# Nanobody mutations against a MoaD/ThiS family protein

The target, a MoaD/ThiS family protein from a Chloroflexota bacterium: MQLYLGGHLNWYEPCKRGWITVPLAETTPLAAVLARLGVPASEVAIVTINRRVVALQDARVSDGDTVELYPPIGGG

The starting nanobody (VHH), numbered sequentially along the chain: QVQLQESGGGTVQPGGSLKLSCSAAPEFLRSMDDVGWFRQAPGQEREFVAGIDLSSGHTYYADSVKGRFTISRDNAMNAVYLQMNSVKAEDTAVYYCAALKDYYDDDYPSNENYWGQGTQVTVSS

Predicted starting complex, target first:
């Protein structure tokens, strides 16, 4: 899948890039992918899968998906 | 042209304290979303240490430094600091200041990280 780490979320991932490629052999819970990447689930406010907003706890991702993550809006 | 410049590195004993500074022009920081600190030990990947959201003032830390390190900024937005207390041998690394700018696009979001040149911190007895 193609994964966008919005805002400071990219700071947790080793490559420190907004867009990264995460190969998936099978449909996988997004929370498990985040745990492997070291991205704290508590820092993720918005999840989209293929441009549709999904709750993180319900998110399942497959190879070929485009997934975007955004942190809480600061100050706001 | 260097936009972020670290200072304050040096040698410190275990259990001691050190304060790092990251200098930048105020107009540069006003255009940024977050500023933070990373570190890199020899043979390791650069790891996140601490960050601050410049609009809210919200601070956040890697688990390995919580309770020991504090990130802060001056009121003029000219500098960001890392106060390192109760330092350990594991804290030995080159410390990098970082700034983050988000570029929102409904179709193609992106972000950009800016890095300083690094300052060495060595914890030794």
């Amino acid at each position: 899948m193609q994964l966008y780490l919005g805002g400071h979320l990219n700071w947790y991932e080793p490559c420190k890039r907004g867009w990264i490629t995460v190969p998936l052999a099978e449909t996988t819970p997004l929370a498990a992918v985040l745990a492997r990447l070291g991205v704290p689930a508590s820092e993720v406010a918005i999840v989209t899968i293929n441009r549709r907003v999904v709750a993180l706890q319900d998110a399942r991702v497959s190879d070929g998906d485009t997934v975007e993550l955004y942190p809480p809006i600061g100050g706001g | 042209q260097v936009q972020l410049q670290e200072s304050g590195g040096g040698t410190v004993q275990p259990g001691g304290s050190l304060k790092l500074s990251c200098s930048a022009a105020p107009e540069f920081l006003r255009s940024m979303d977050d500023v933070g600190w990373f570190r890199q030990a020899p043979g390791q990947e650069r790891e996140f240490v601490a960050g601050i959201d410049l609009s809210s003032g919200h601070t956040y830390y890697a688990d390995s430094v919580k309770g020991r390190f504090t990130i802060s900024r001056d009121n003029a937005m000219n500098a960001v600091y890392l106060q390192m207390n109760s330092v350990k041998a594991e804290d030995t690394a080159v410390y990098y200041c970082a700034a983050l700018k988000d570029y929102y696009d409904d179709d193609y979001p992106s972000n950009e990280n800016y890095w300083g040149q690094g300052t060495q911190v060595t914890v030794s007895s």

All structures and outcomes below were computed rather than measured, and remain unverified predictions.

Candidate 1. Leu100→Lys/Pro109→Tyr, both in the binder's CDR3, weakened predicted binding. In the starting design, which was the first template, Leu100 lay against target Gly7, His8 and Trp11. Pro109 rested on target Tyr4 and Trp19 and hydrogen-bonded to the latter through its backbone. The mutant could not be docked reliably. A charge in a largely nonpolar spot or a bulky ring in place of proline could each have been responsible.

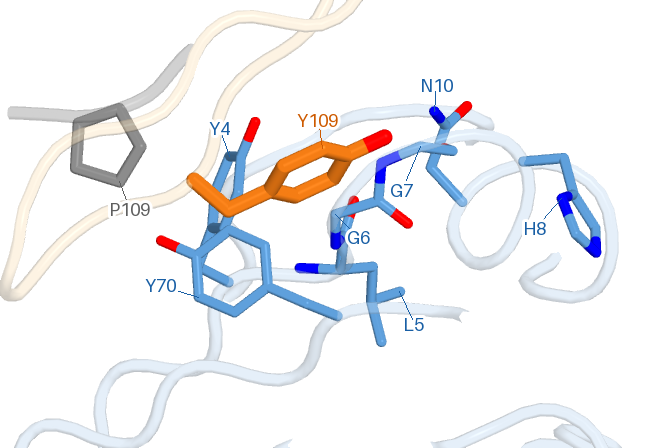
Pro109→Tyr laid onto the template's pose near target Tyr4, Gly7 and Tyr70, with the old side chain gray, the new one orange and target residues blue. Only one of the repeated predictions is pictured each time, with dashes for its possible hydrogen bonds; the text follows the consensus of the predictions, so the two can differ.

Candidate 2. Asn113→Thr in CDR3 left the modelled hold on the target much tighter. Asn113 had hydrogen-bonded to target Asn10, Trp11 and the Lys16 backbone. Threonine kept only the Trp11 bond but also packed against that residue, so its pairing of a hydroxyl with a methyl group probably suited the indole ring. Binder Ala98, Ser110 and Asn111 gained packing on target Trp11, Arg17 and Asn10 respectively, while binder Phe38 lost target Lys16. This became the template.

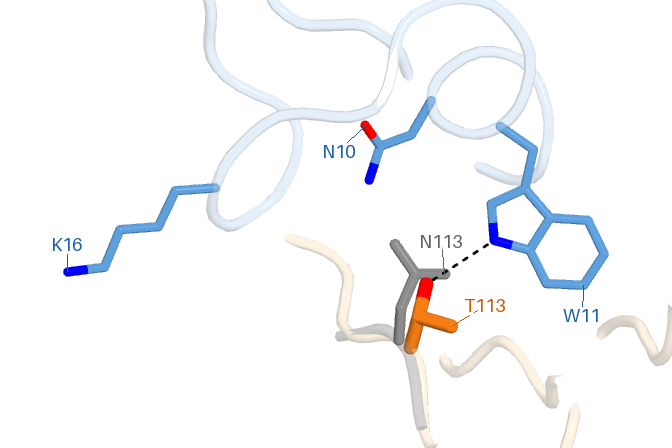
Asn113→Thr with target Asn10, Trp11 and Lys16.

Candidate 3. With Pro109→Phe, predicted binding got worse. The new ring kept the packing on target Tyr4 and the backbone bond to Trp19, but lay against Tyr70 instead of Trp19. Proline may have fitted better between Tyr4 and Trp19, or helped by stiffening CDR3.

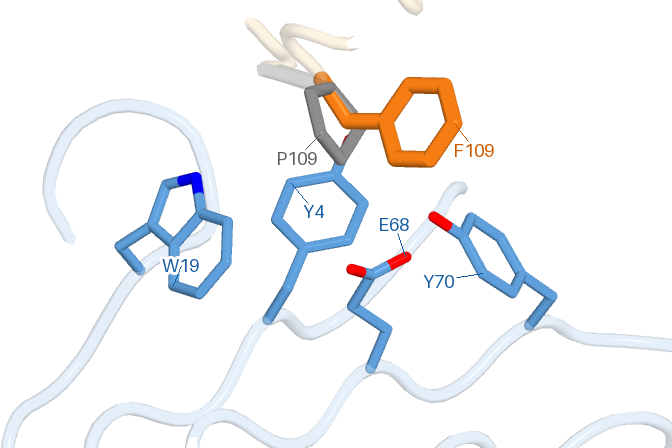
Pro109→Phe among target Tyr4, Trp19, Glu68 and Tyr70.

Candidate 4. Ser55→His/Thr113→Arg was expected to make binding much weaker. Ser55, in CDR2, had only grazed target Gly74, whereas Thr113 had both bonded to and packed on target Trp11. No dependable pose emerged. A long, charged arginine seemed a poor match for threonine's compact site, although the histidine's share was not separated.

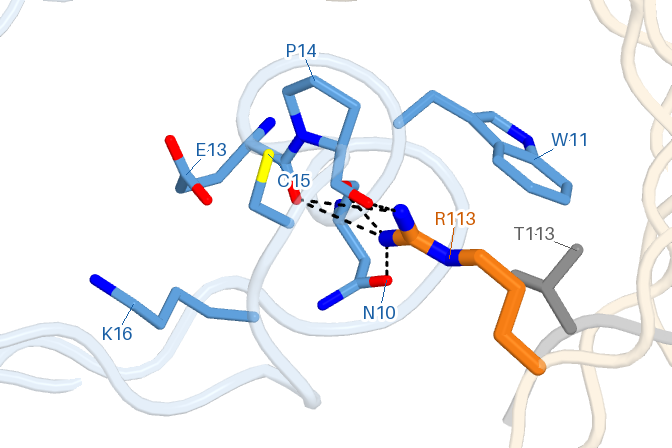
Thr113→Arg near target Asn10, Trp11 and Lys16.

Candidate 5. Ser55→Asp/His58→Phe in CDR2 strengthened predicted binding. Asp55 brushed target Gly74 just as serine had. His58 had hardly reached target Glu43, but Phe58 packed against it, plausibly using the nonpolar stem of the glutamate. That contact was the likelier source of the gain, though neither mutation was tested alone. Both entered the template.

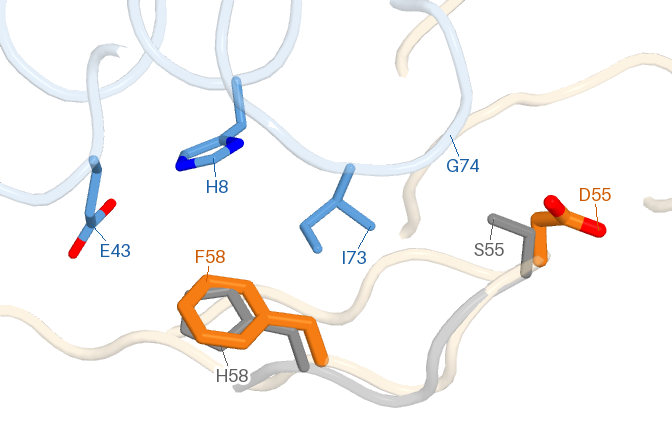
Ser55→Asp/His58→Phe with target His8, Glu43, Ile73 and Gly74.

Candidate 6. Pro109→Phe, made on the updated template, left the computed hold far looser. The ring again exchanged packing on target Trp19 for Tyr70, keeping Tyr4 and the backbone bond. Binder Asn111 added a hydrogen bond to the target Gly18 backbone, which evidently did not compensate.

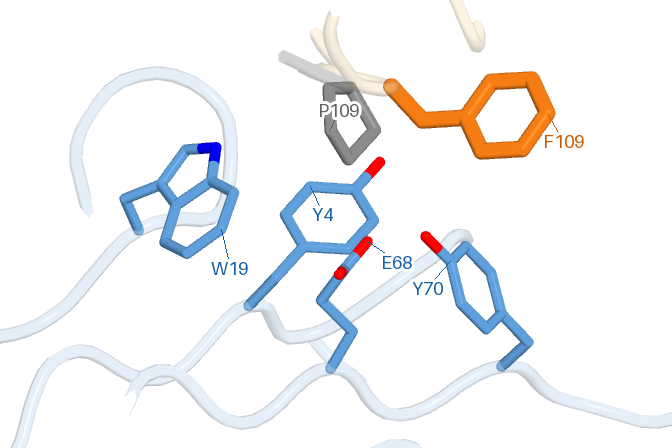
Pro109→Phe beside target Tyr4, Trp19 and Tyr70.

Candidate 7. Under Asp102→Ser/Pro109→Phe, predicted binding got much worse. Asp102, in CDR3, had hydrogen-bonded to the backbone of target Gly7, which a shorter serine might not reach. The mutant's placement was too uncertain to check this. Since Phe109 alone had already been costly on this template, the serine's effect remained unknown.

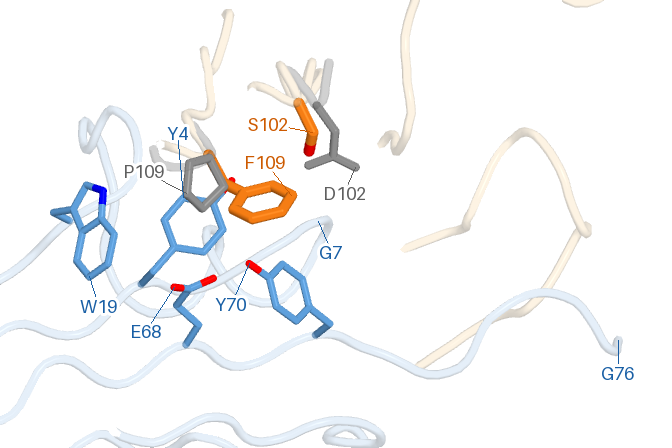
Asp102→Ser/Pro109→Phe with target Tyr4, Gly7, Trp19 and Tyr70.

Candidate 8. Tyr60→Leu/Asn111→Tyr was expected to make binding far weaker. Tyr60, in CDR2, had packed on target His8 and Trp11. Asn111, in CDR3, had hydrogen-bonded to target Tyr4, Asn10 and the Leu5 backbone, with a further main-chain bond to Arg17. No credible complex was modelled. Leucine lacked the flat aromatic face, and tyrosine was unlikely to reproduce the bonds of a small amide, so either could have been at fault.

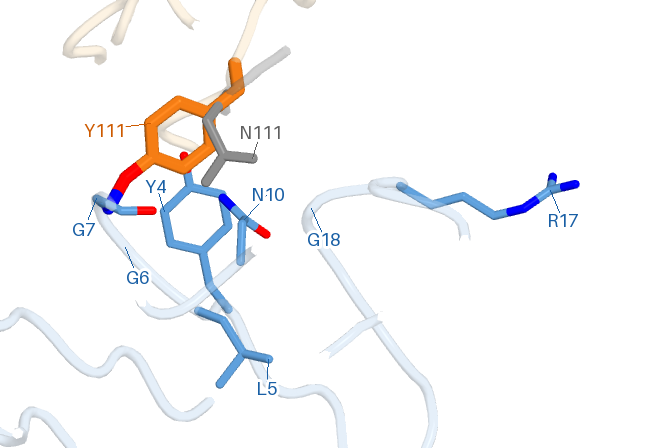
Asn111→Tyr near target Tyr4, Leu5, Asn10 and Arg17.

Candidate 9. Asp107→Tyr in CDR3 left predicted binding about as it was. Asp107 had made a backbone hydrogen bond to target Arg51, while the tyrosine made no lasting contact with the target. That bond therefore seemed dispensable. The template kept its aspartate.

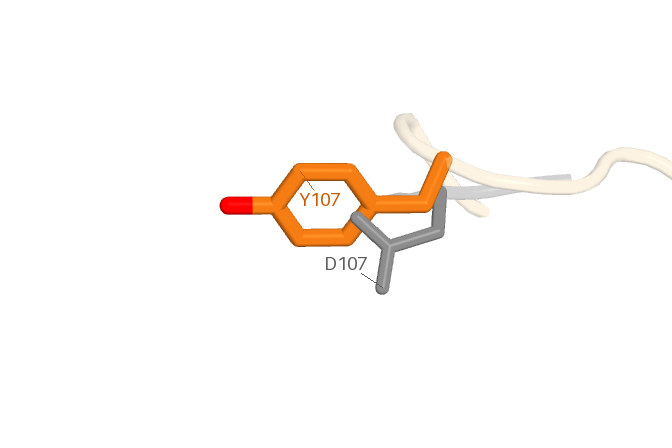
Asp107→Tyr, with no target residue near enough to be drawn.

Candidate 10. Pro109→Ile/Ser110→Lys left the modelled hold much looser, and the binder had no well-defined position on the target. Ser110 had bonded through its backbone to target Tyr4 and packed on Arg17. Lysine would have put a second positive charge beside that arginine, and isoleucine removed the proline's rigid ring. Both were plausible causes.

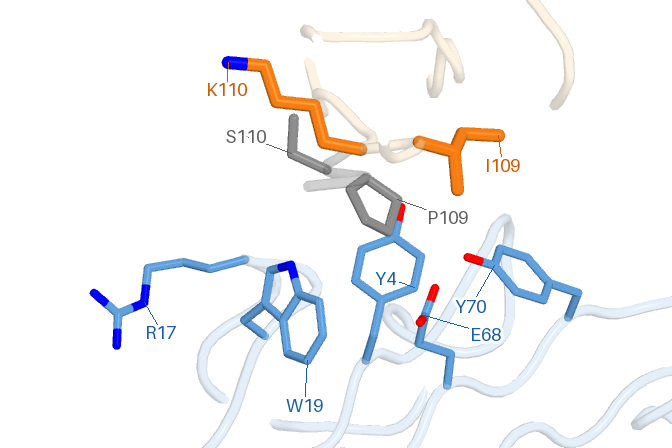
Pro109→Ile/Ser110→Lys with target Tyr4, Arg17 and Trp19.

Candidate 11. With Asp55→Lys/Pro109→Tyr, predicted binding got far worse. Lys55 stayed at the fringe, skimming target Gly74 as aspartate had. Tyr109 packed on target Tyr4 and Tyr70 but lost both the packing and the backbone bond to Trp19. The contacts pointed to position 109, although the charge reversal at 55 may have contributed.

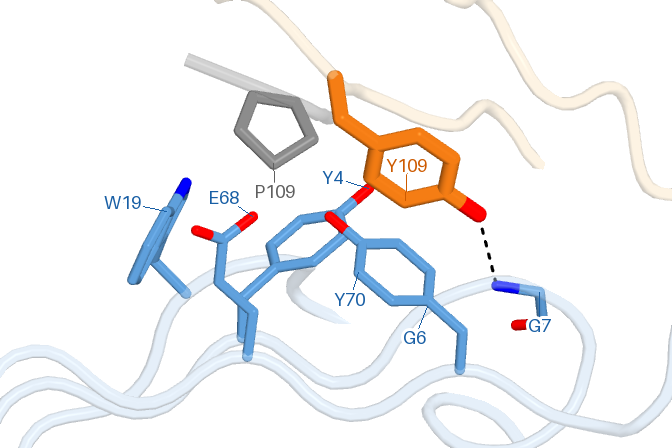
Pro109→Tyr among target Tyr4, Trp19, Glu68 and Tyr70.

Candidate 12. Tyr60→Leu/Ala99→Trp was expected to make binding much weaker. Leucine again replaced the ring that had lain on target His8 and Trp11. Ala99, in CDR3, had been only just in touch with target Trp11, and a tryptophan there may have crowded the loop. Without a trustworthy pose, the two effects could not be told apart.

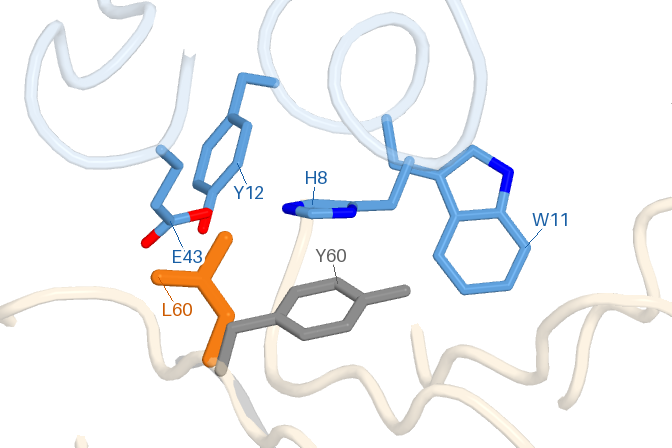
Tyr60→Leu laid onto the template's pose near target His8, Trp11, Tyr12 and Glu43.

Candidate 13. Tyr60→Gln in the binder greatly weakened predicted binding and gave no reliable docking. As a single mutation, it showed that the model depended on this position. A flexible, polar glutamine presumably could not replace the broad aromatic surface that tyrosine offered to target His8 and Trp11.

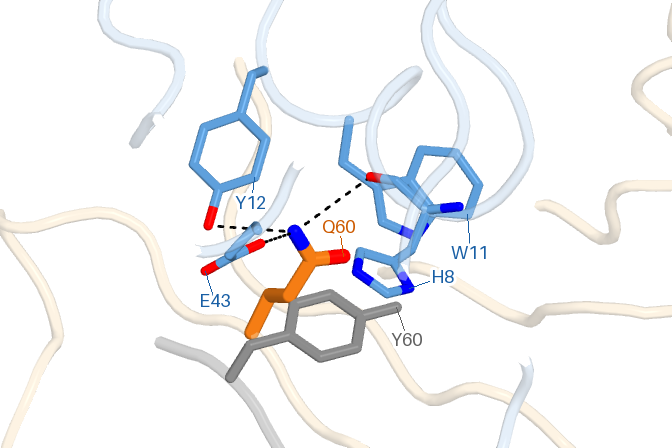
Tyr60→Gln with target His8, Trp11, Tyr12 and Glu43.

Candidate 14. Asp34→Leu in CDR1 left the computed hold looser. Leucine kept the aspartate's packing on target Trp11 and added His8, while binder Leu100 lost its own contact with His8. Binder Phe38, Pro109 and Asn111 gained packing on target Pro14, Glu68 and Tyr4 respectively. These mostly added contacts did not explain the decline.

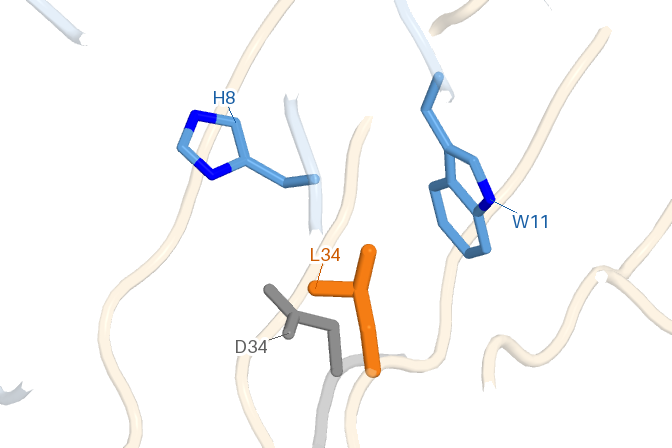
Asp34→Leu beside target His8 and Trp11.

Candidate 15. Under Tyr60→Phe/Leu100→Thr, predicted binding got much worse, and the pose shifted. Phe60 still packed on target His8 and Trp11, but Thr100 left Gly7, His8 and Trp11 for a hydrogen bond to Lys16. Binder Asp34 gained a hydrogen bond to target Trp11 and a salt bridge to Lys16, which binder Phe38 also touched. Meanwhile binder Phe48, Ala98 and Asp102 lost target Tyr12, Trp11 and Gly7 respectively. Losing leucine's nonpolar bulk may have let the binder slip, though the missing tyrosine hydroxyl could also have mattered.

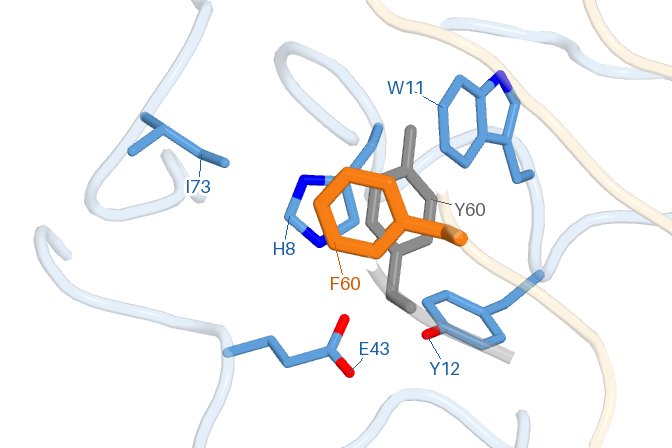
Tyr60→Phe with target His8, Trp11, Tyr12 and Glu43.

Candidate 16. Asp55→Ser/Ser110→Tyr was expected to make binding stronger. The restored Ser55 lightly touched target Gly75 and Gly76 as well as Gly74. Tyr110 kept the backbone bond to target Tyr4 and the packing on Arg17, while binder Leu100 lost target His8. An aromatic ring can pair well with arginine's flat, charged end, but the contacts changed little and neither mutation was isolated. This became the template.

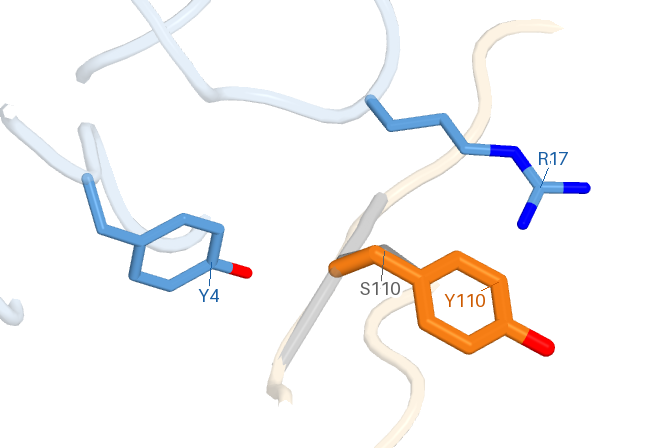
Ser110→Tyr with target Tyr4 and Arg17.

Candidate 17. Ala99→Gly in the binder left predicted binding essentially unchanged. Glycine, like alanine, made only glancing contact with target Trp11, and binder Leu100 regained target His8. The alanine's methyl group appeared to add little. The mutation was not kept.

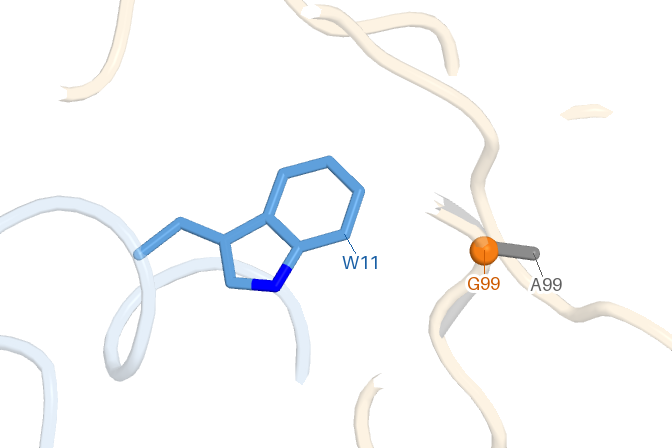
Ala99→Gly beside target Trp11.

Candidate 18. Asp53→Asn/Pro109→Phe left the modelled hold roughly as it was. Position 53, in CDR2, grazed target Gly74 before and after. Phe109 again moved its packing from target Trp19 to Tyr70, retaining Tyr4 and the backbone bond. The contacts did not show why it was tolerated this time; Asn53 or the template's new Tyr110 and Ser55 may have offset the cost. Neither mutation was carried forward.

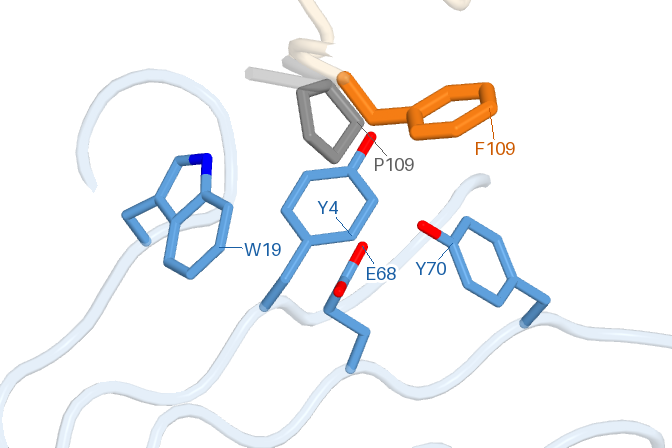
Pro109→Phe with target Tyr4, Trp19, Glu68 and Tyr70.

The best design overall was candidate 16, which differed from the start by His58→Phe/Ser110→Tyr/Asn113→Thr. It was predicted to bind far better than the starting nanobody, with moderate confidence in the modelled interface.

Its sequence: QVQLQESGGGTVQPGGSLKLSCSAAPEFLRSMDDVGWFRQAPGQEREFVAGIDLSSGFTYYADSVKGRFTISRDNAMNAVYLQMNSVKAEDTAVYYCAALKDYYDDDYPYNETYWGQGTQVTVSS

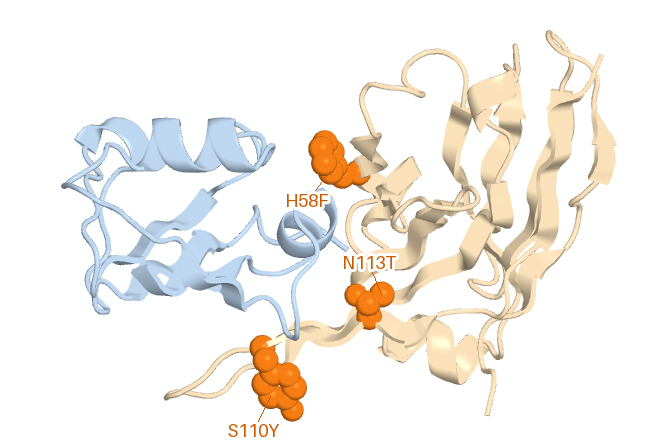
The final complex, with the target pale blue, the binder pale orange and the side chains that differ from the start as orange spheres.

The predictions favored a binder that enclosed target Trp11, here with Asp34, Phe38, Phe48, Tyr60, Ala98, Leu100 and Thr113. Position 113 did best with a compact residue able to both hydrogen-bond and pack, and Tyr60 supplied an aromatic face for target His8 and Trp11. Nonpolar Leu100 and the Asp102 bond to the target Gly7 backbone also seemed worth keeping, although neither was changed alone.

A second patch, around target Tyr4, Asn10, Arg17 and Trp19, was held by CDR3. There the predictions favored a compact, rigid proline at 109 and a small amide at 111 to bond with target Tyr4, Leu5 and Asn10. Binder Tyr108 packed on target Trp19, and binder Glu112 formed a salt bridge with target Arg17. Aromatic residues at binder positions 58 and 110, against target Glu43 and Arg17, each arrived in an improving pair.

The changes to avoid were loss of the ring at binder position 60, leucine at 34 and, on most templates, a large aromatic at 109. Positive charges at 100, 110 or 113 appeared only in pairs that weakened predicted binding. Gly99 and Tyr107 were tolerated but offered no advantage.